# Substitutions in a minibinder against a Bacteroides DUF4369 protein

An isoleucine on a β-strand, ringed by binder leucines and valines, marks the binding site on the DUF4369 domain-containing protein from Bacteroides. The 67-residue minibinder pairs its fourth strand with a target strand and lays two helices and a loop against the adjoining surface. All structures and binding outcomes here are computed, and none comes from an experiment.

Target sequence: MKNRHYLRHILAITALLFNGEAIYSQTYPIENYLKAAGDYVTIYNGEIELTYSLAQYDNLPYFQGDEFTTGEIIFKGNRYPGLDLHLDLHKDQLCALTPDSHYSMIINNEGIEQVNLHNTTFIYFRPTKKTDLNKGFYELLQDGKRLRLLARKTYSVAQINVEKIAKTRKHQTEYFIYGVKYYLEYNGIYYPVSNNKSFAKIFPEQHKLIKRYARKHKLNFRHDADASLIALTNFCEELIDQKQTR

Starting binder sequence: MIVEHEGRRYRFYYEDDGDLRRYYLDVIIDGDFYRAKTELERDVANDVLDMQVPIDLLIEQFKEINK

Backbone model:
Amino acid sequence: MKNRHYLRHILAITALLFNGEAIYSQTYPIENYLKAAGDYVTIYNGEIELTYSLAQYDNLPYFQGDEFTTGEIIFKGNRYPGLDLHLDLHKDQLCALTPDSHYSMIINNEGIEQVNLHNTTFIYFRPTKKTDLNKGFYELLQDGKRLRLLARKTYSVAQINVEKIAKTRKHQTEYFIYGVKYYLEYNGIYYPVSNNKSFAKIFPEQHKLIKRYARKHKLNFRHDADASLIALTNFCEELIDQKQTR
Amino acid sequence: MIVEHEGRRYRFYYEDDGDLRRYYLDVIIDGDFYRAKTELERDVANDVLDMQVPIDLLIEQFKEINK
């Protein structure tokens, strides 16, 4: 099945690039971009996004699909709503359609603080020397008083080889494979988490309560990890809050 | 493990080899033996939480070849 929306966006970008005669290709992006962007010119100050070759890759590494969706960002301390965005989880790049929808521009990660897209919040994490997490986009799954739950969602390239063993026929393609790691931030420290046992290591005095909660609510860290870890985060927030207010 | 998909039975398994994890999907179609494989570095494999992900990936490749 072909992704018609992806092909439409590719064709629009390609058509603009080929419609750029020598004069147009040098002047159109700069001058028309500045006019169409208005107050948003600081957002559209990056390079043009290059599309993935469908001859090379069997899928695409965008968060919840390659279609541009209306969202907003916080960029250098300012809010910019009404952007048509998609987020590349392989290149760790946020891209926006220009106001005339002729180009997809890479938004400079240096200025990005927060993104709202597909009813989902991402922060752009910038580690300090004392933090061993990589910089990049992390989904903010829960933002409590003392605890934050983050998800590092990524696509990695995998090579796939299919062989007919009896006749030594080979076929090789590339594919983006999804992966995710979760982190609980507590007192400025980022703890990898994956289940109730990992939470219990962070809150050892409450380990029995955490274990009981996970069992009572039938949390499923394999097939429903986001929701299960959100539930644990909220539960541990309540436990910490009760202890702090005594 | 045996995976059934659209009337075909596939055998899925993986092996660790140093820094790599190799995933295999085997099937017999019309008497011919086929193997699809992919490999990931261990840290990437540890990010793949749901084993259905590599299973679906490899099944889709068999379907593309046997169109």
């Amino acid at each position: 099945m072909k992704n018609r929306h992806y092909l439409r966006h590719i064709l629009a970008i390609t058509a603009l690039l080929f419609n750029g005669e020598a004069i147009y290709s040098q002047t159109y992006p700069i001058e028309n971009y500045l006019k169409a962007a208005g107050d948003y010119v600081t957002i559209y100050n990056g390079e043009i996004e290059l599309t993935y070759s469908l001859a090379q890759y069997d899928n695409l590494p965008y968060f919840q699909g390659d279609e541009f969706t209306t969202g907003e960002i916080i960029f250098k301390g300012n809010r910019y709503p009404g952007l048509d965005l998609h987020l590349d989880l392989h290149k760790d790049q946020l891209c926006a359609l220009t106001p005339d929808s002729h180009y997809s521009m890479i938004i400079n990660n240096e200025g990005i603080e927060q993104v709202n897209l597909h009813n989902t919040t991402f922060i752009y994490f910038r580690p300090t020397k004392k933090t061993d997490l990589n910089k990049g986009f992390y989904e903010l799954l829960q933002d409590g008083k003392r605890l934050r739950l983050l998800a590092r969602k990524t696509y990695s390239v995998a090579q796939i080889n299919v062989e007919k063993i009896a006749k030594t026929r080979k076929h090789q393609t590339e594919y983006f494979i999804y992966g995710v790691k979760y982190y609980l931030e507590y007192n400025g420290i980022y703890y990898p988490v994956s289940n109730n046992k990992s939470f219990a290591k962070i809150f050892p005095e409450q380990h029995k309560l955490i274990k009981r909660y996970a069992r009572k609510h039938k949390l499923n860290f394999r097939h429903d990890a986001d929701a299960s870890l959100i539930a644990l985060t909220n539960f541990c927030e309540e436990l910490i809050d009760q202890k702090q207010t005594r | 493990m045996i995976v059934e998909h659209e009337g075909r039975r596939y055998r899925f398994y993986y092996e660790d080899d140093g820094d790599l994890r190799r995933y295999y999907l085997d099937v017999i179609i019309d008497g011919d033996f086929y193997r699809a494989k992919t490999e990931l570095e261990r840290d990437v494999a540890n990010d793949v939480l749901d084993m259905q992900v590599p299973i679906d990936l490899l099944i889709e490749q068999f379907k593309e070849i046997n169109k």

Each candidate is made from the running best, initially the starting binder, and compared with it.

## Glutamate 39 to arginine

Changing binder glutamate 39 to arginine is predicted to weaken binding. Glu39, on strand 4, only grazes target Gln159, and the candidate has no reliable bound structure. So marginal a contact does not explain the loss.

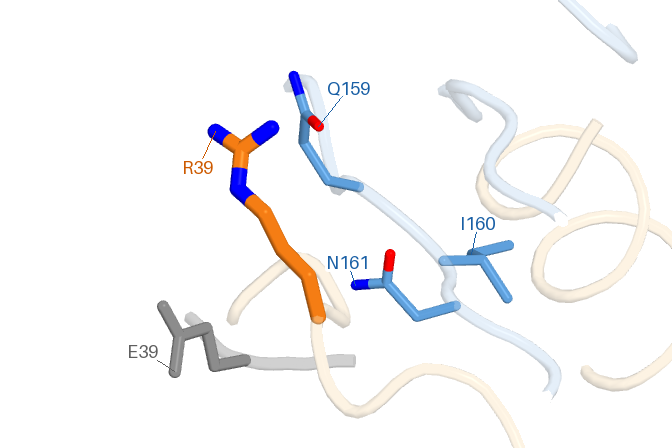
Glutamate 39 to arginine, overlaid on the earlier pose near target Gln159, Ile160 and Asn161, with the old side chain gray, the new one orange and target residues blue. These views use one predicted model apiece and draw its polar contacts as dashes; only those that persist from model to model count as bonds in the text.

## Tyrosine 34 to threonine

With tyrosine 34 changed to threonine, the candidate is predicted to bind worse. Tyr34, on strand 4, rests against target Lys164. The new complex is uncertain, but a short, branched threonine probably covers less of the lysine's long side chain than an aromatic ring does.

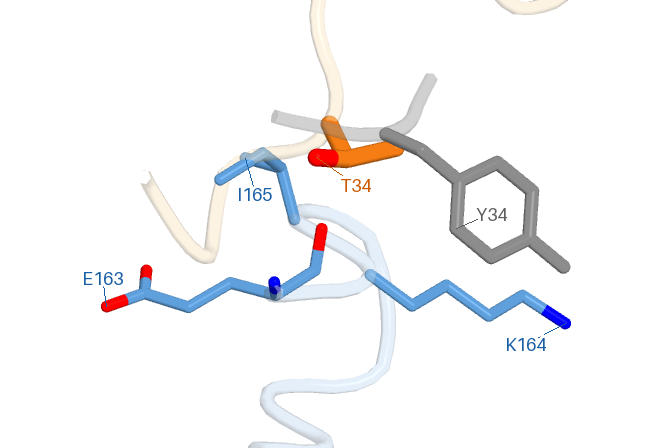
Tyrosine 34 to threonine, overlaid on the earlier pose near target Glu163, Lys164 and Ile165.

## Arginine 35 to glutamate and isoleucine 65 to valine

Arginine 35 to glutamate, together with isoleucine 65 to valine, is expected to reduce affinity. Arg35 pairs its backbone with target Glu163 and touches target Ile165, while Ile65, on helix 2, meets target Val162 and His171. The candidate cannot be placed with confidence. Negative charge near Glu163, a smaller nonpolar side chain on the helix, or both may be responsible.

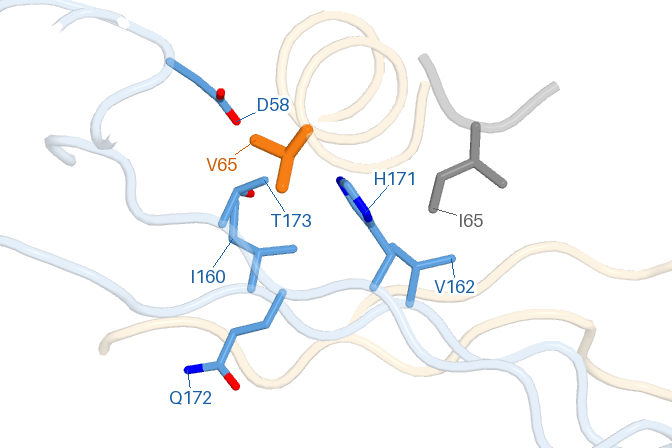
Isoleucine 65 to valine, overlaid on the earlier pose near target Val162 and His171.

## Alanine 36 to arginine and lysine 37 to glutamate

The candidate combining alanine 36 to arginine with lysine 37 to glutamate is inferior by the score. In the paired strand, Ala36 lies against target Val162, and Lys37 shares a backbone hydrogen bond with target Asn161. No dependable arrangement emerges afterward. Arginine may crowd the space alanine occupies, though its effect cannot be separated from the charge reversal.

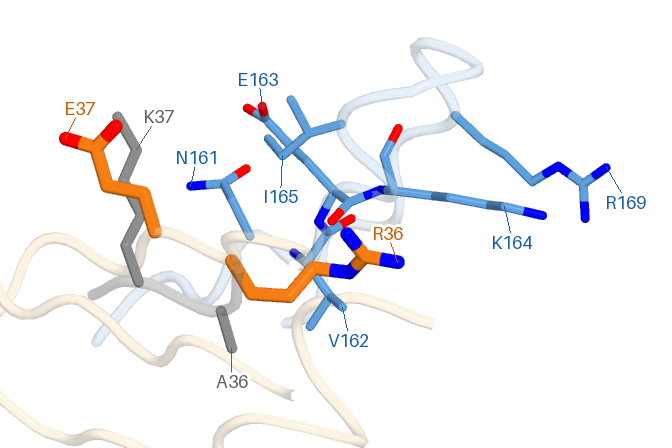
Alanine 36 to arginine and lysine 37 to glutamate, overlaid on the earlier pose near target Asn161, Val162 and Glu163.

## Arginine 35 to glutamine and aspartate 50 to histidine

Weaker binding is predicted for arginine 35 to glutamine with aspartate 50 to histidine. Arg35 leans on target Ile165, whereas the loop residue Asp50 only brushes target His223. The new contacts are unresolved. Both candidates that replace Arg35 fare worse, which suggests a role for it, but neither tests it alone.

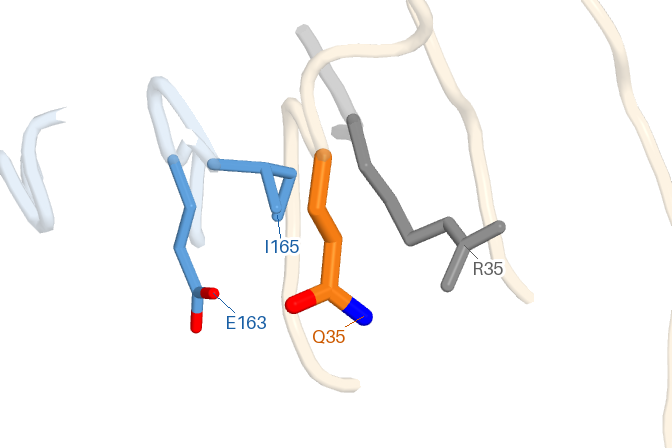
Arginine 35 to glutamine, overlaid on the earlier pose near target Glu163 and Ile165.

## Aspartate 32 to serine and threonine 38 to asparagine

Changing aspartate 32 to serine and threonine 38 to asparagine is predicted to weaken binding. Asp32 forms a salt bridge with target Lys164, and Thr38 hydrogen-bonds to the backbone of target Gln159 while touching target Ile160. The candidate's placement is uncertain. Serine lacks the charge and asparagine lacks the methyl group, so either could contribute.

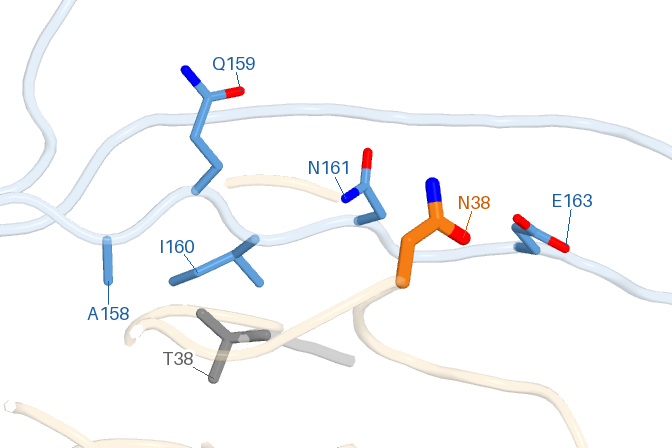
Threonine 38 to asparagine, overlaid on the earlier pose near target Ala158, Gln159 and Ile160.

## Lysine 37 to serine

With lysine 37 changed to serine, the candidate is predicted to bind far better and becomes the running best. Ser37 keeps the backbone hydrogen bond to target Asn161 but gives up lysine's packing against it. Elsewhere, binder Asp50 settles against target His223, binder Ala36 and Phe62 ease away from target Val162, and binder Gln61 loses its hydrogen bond to target Thr173.

These contacts do not readily explain so large a gain. One possibility is that the strands pair more easily without a long, charged side chain here.

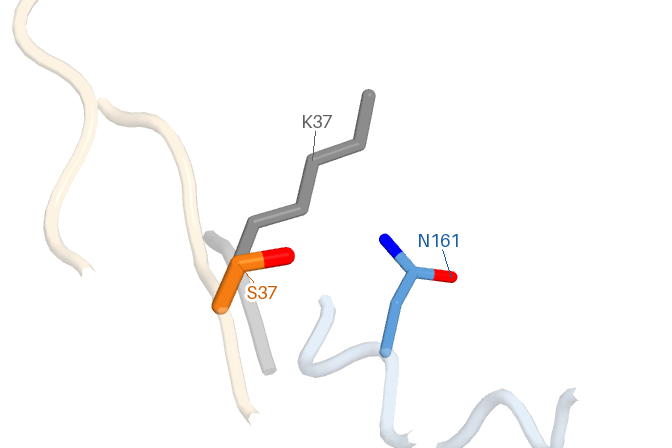
Lysine 37 to serine, beside target Asn161.

## Alanine 36 to tryptophan

Alanine 36 to tryptophan is expected to reduce affinity sharply. Ala36 now sits just within reach of target Asn161 and Val162, and the tryptophan candidate yields no trustworthy complex. Taken with the earlier arginine candidate, this suggests there is little room for bulk at this position.

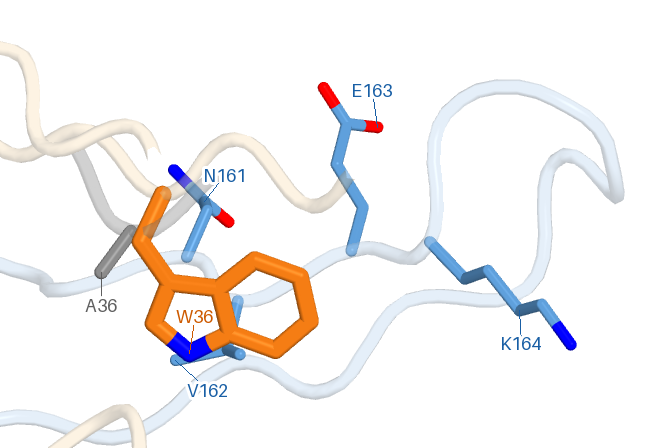
Alanine 36 to tryptophan, overlaid on the earlier pose near target Asn161 and Val162.

## Leucine 40 to phenylalanine and aspartate 50 to serine

Leucine 40 to phenylalanine, paired with aspartate 50 to serine, is far inferior by the score. Leu40, on strand 4, contacts target Ile177, and Asp50 hydrogen-bonds to target His223. Their replacements cannot be located reliably. A rigid ring may fit poorly against Ile177, or serine may fail to reach the histidine.

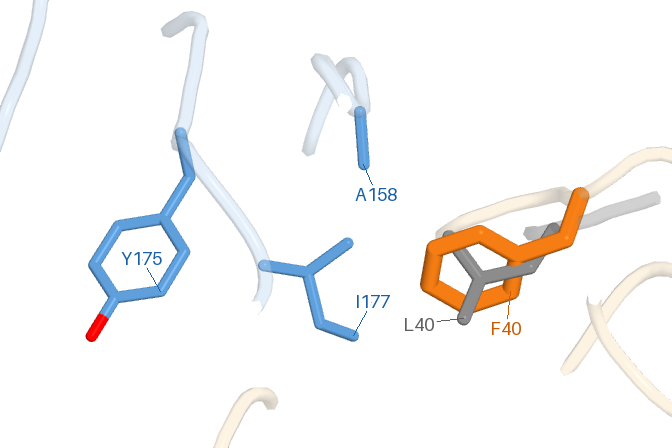
Leucine 40 to phenylalanine, with target Ala158, Tyr175 and Ile177.

## Valine 53 to tryptophan and isoleucine 65 to threonine

Much weaker binding is predicted for valine 53 to tryptophan with isoleucine 65 to threonine. Both positions lie on helix 2, with Val53 against target Ile177 and Ile65 against target Val162 and His171. The resulting geometry is in doubt. Crowding by tryptophan and a polar hydroxyl at a largely nonpolar contact are both plausible causes.

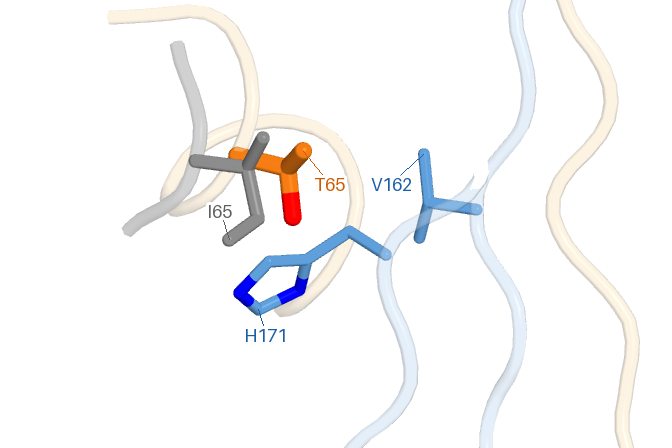
Isoleucine 65 to threonine, with target Val162 and His171.

## Threonine 38 to leucine and glutamine 61 to tyrosine

Changing threonine 38 to leucine and glutamine 61 to tyrosine leaves predicted binding about the same, and neither is carried forward. Leu38 trades threonine's hydrogen bond for wider packing across target Ala158, Ile160 and Ile177. On helix 2, Tyr61 hydrogen-bonds to target Asp58 and reaches target His171, but leaves target Val162.

Binder Glu39 gains a backbone hydrogen bond with target Gln159, while binder Asp47 loses its own with target Val180. Binder Leu40 shifts from target Ile177 to Ala158. The gains and losses appear to cancel.

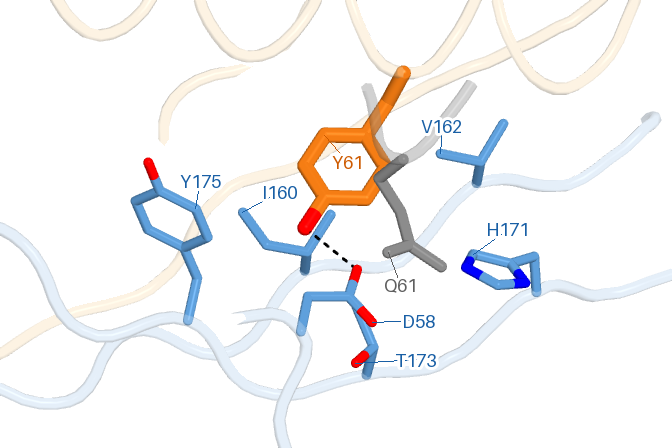
Glutamine 61 to tyrosine, with target Asp58, Ile160, His171 and Thr173.

## Glutamate 39 to tyrosine

The candidate with glutamate 39 changed to tyrosine is predicted to bind far worse. Glu39 has only a glancing contact with target Gln159, and the tyrosine's position is unresolved, so the contacts offer no explanation. Since arginine also fares poorly here, the negative charge may matter, perhaps because the target is rich in basic residues.

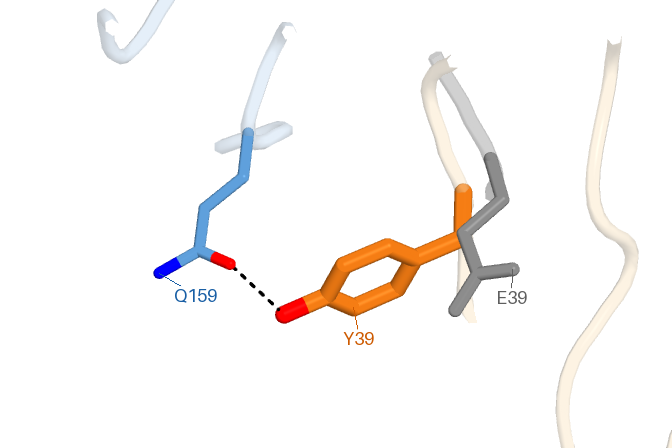
Glutamate 39 to tyrosine, beside target Gln159.

## Proline 54 to leucine and phenylalanine 62 to isoleucine

Proline 54 to leucine, together with phenylalanine 62 to isoleucine, is expected to enhance affinity, and both join Ser37 in the running best. Pro54 has no consistent partner, whereas Leu54 lies against target Tyr175. Ile62, like the phenylalanine before it, only skims target Val162.

Along helix 2, Gln61 gains a hydrogen bond to target Asp58, and Ile65 gains packing and a backbone hydrogen bond with target Arg169. Packing is lost between binder Asp50 and target His223, and between binder Val53 and target Ile177. Leucine's nonpolar surface suits a tyrosine ring and the helix may seat better, but neither substitution is tested alone.

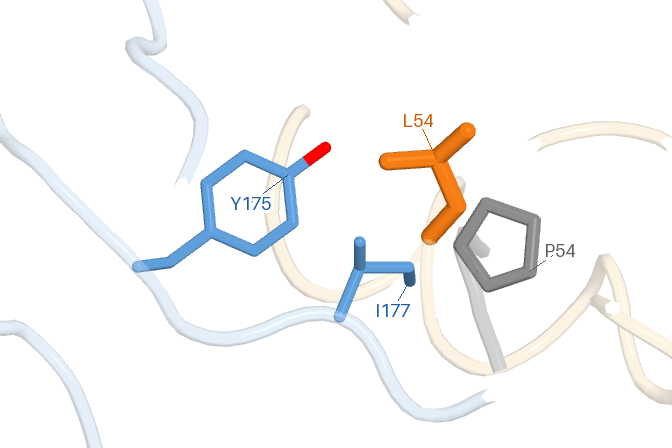
Proline 54 to leucine, with target Tyr175 and Ile177.

## Leucine 49 to serine and leucine 58 to isoleucine

Changing binder leucine 49 to serine and leucine 58 to isoleucine is predicted to strengthen binding, and both are carried forward. In the loop, Leu49 touches target Val180, whereas Ser49 lies against target Tyr178 and forms a backbone-to-backbone hydrogen bond with it. Ile58, on helix 2, preserves the contact with target Ile160.

Binder Ile62 now presses on target Val162, binder Gln61 moves from that valine to target His171, and binder Asp47 loses contact with target Gly179. A smaller loop residue may let the backbones approach, although repacking of the helix could equally account for the gain.

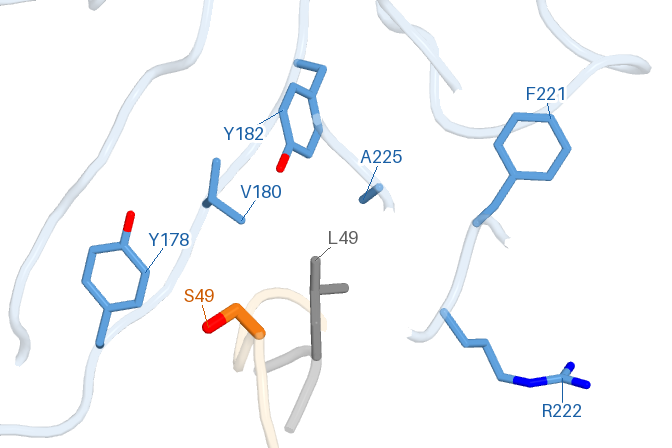
Leucine 49 to serine, with target Tyr178, Val180 and Arg222.

## Valine 48 to methionine

Valine 48 to methionine is predicted to weaken binding greatly. The loop residue Val48 sits against target Ile177, but Met48 finds no lasting contact. Neighboring binder Asp47 also loses its backbone hydrogen bond with target Val180 and its packing and salt bridge with target Lys181. A hydrogen bond gained between binder Gln61 and target Thr173 evidently does not compensate. Compact valine probably anchors this segment in a way that flexible methionine cannot.

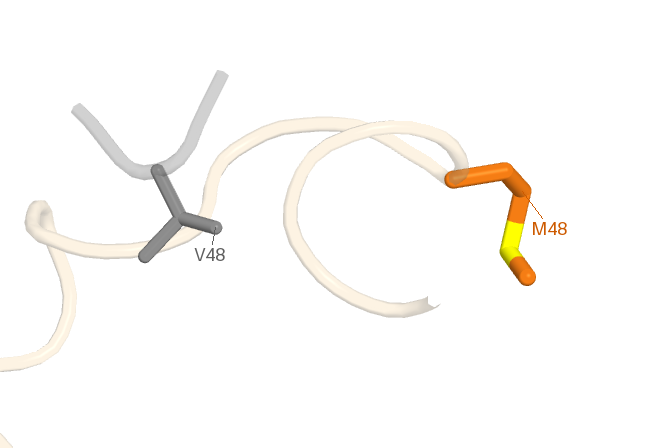
Valine 48 to methionine, with the earlier binder overlaid on the new pose.

## The best design and what the target favors

The best design carries lysine 37 to serine, leucine 49 to serine, proline 54 to leucine, leucine 58 to isoleucine and phenylalanine 62 to isoleucine. It is predicted to bind far better than the start, and its interface is modelled with confidence.

Final binder sequence: MIVEHEGRRYRFYYEDDGDLRRYYLDVIIDGDFYRASTELERDVANDVSDMQVLIDLIIEQIKEINK

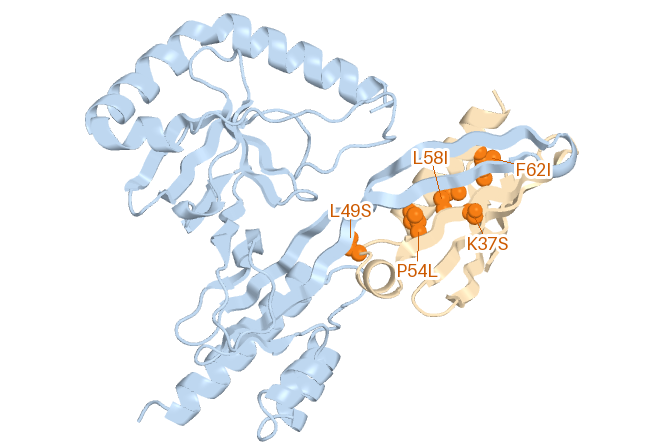
The final complex, with the target pale blue, the binder pale orange and side chains that differ from the start as orange spheres.

The predictions favor a binder that pairs backbones with the target's strands. Binder Phe33, Arg35 and Ser37 bond to target Ile165, Glu163 and Asn161, while binder Asp47 and Ser49 bond to target Val180 and Tyr178. Small side chains suit binder positions 36 and 37, and possibly 49. Acidic residues at 32 and 47 meet target Lys164 and Lys181, and binder Tyr34 also covers Lys164. Binder Thr38 and Gln61 supply hydrogen bonds, though leucine and tyrosine together serve about as well.

The modelled packing relies on medium-sized aliphatic side chains: binder Leu40, Val48 and Leu54 on target Ile177, Leu54 and Leu57 on target Tyr175, Ile58 on target Ile160, and Ile62 and Ile65 on target Val162. Single substitutions argue against threonine at binder position 34, tryptophan at 36, arginine or tyrosine at 39, and methionine at 48. With less certainty, because the substitutions come in pairs, the predictions also disfavor aromatic bulk at 40 or 53, replacing Arg35 or Asp50, and shrinking Ile65.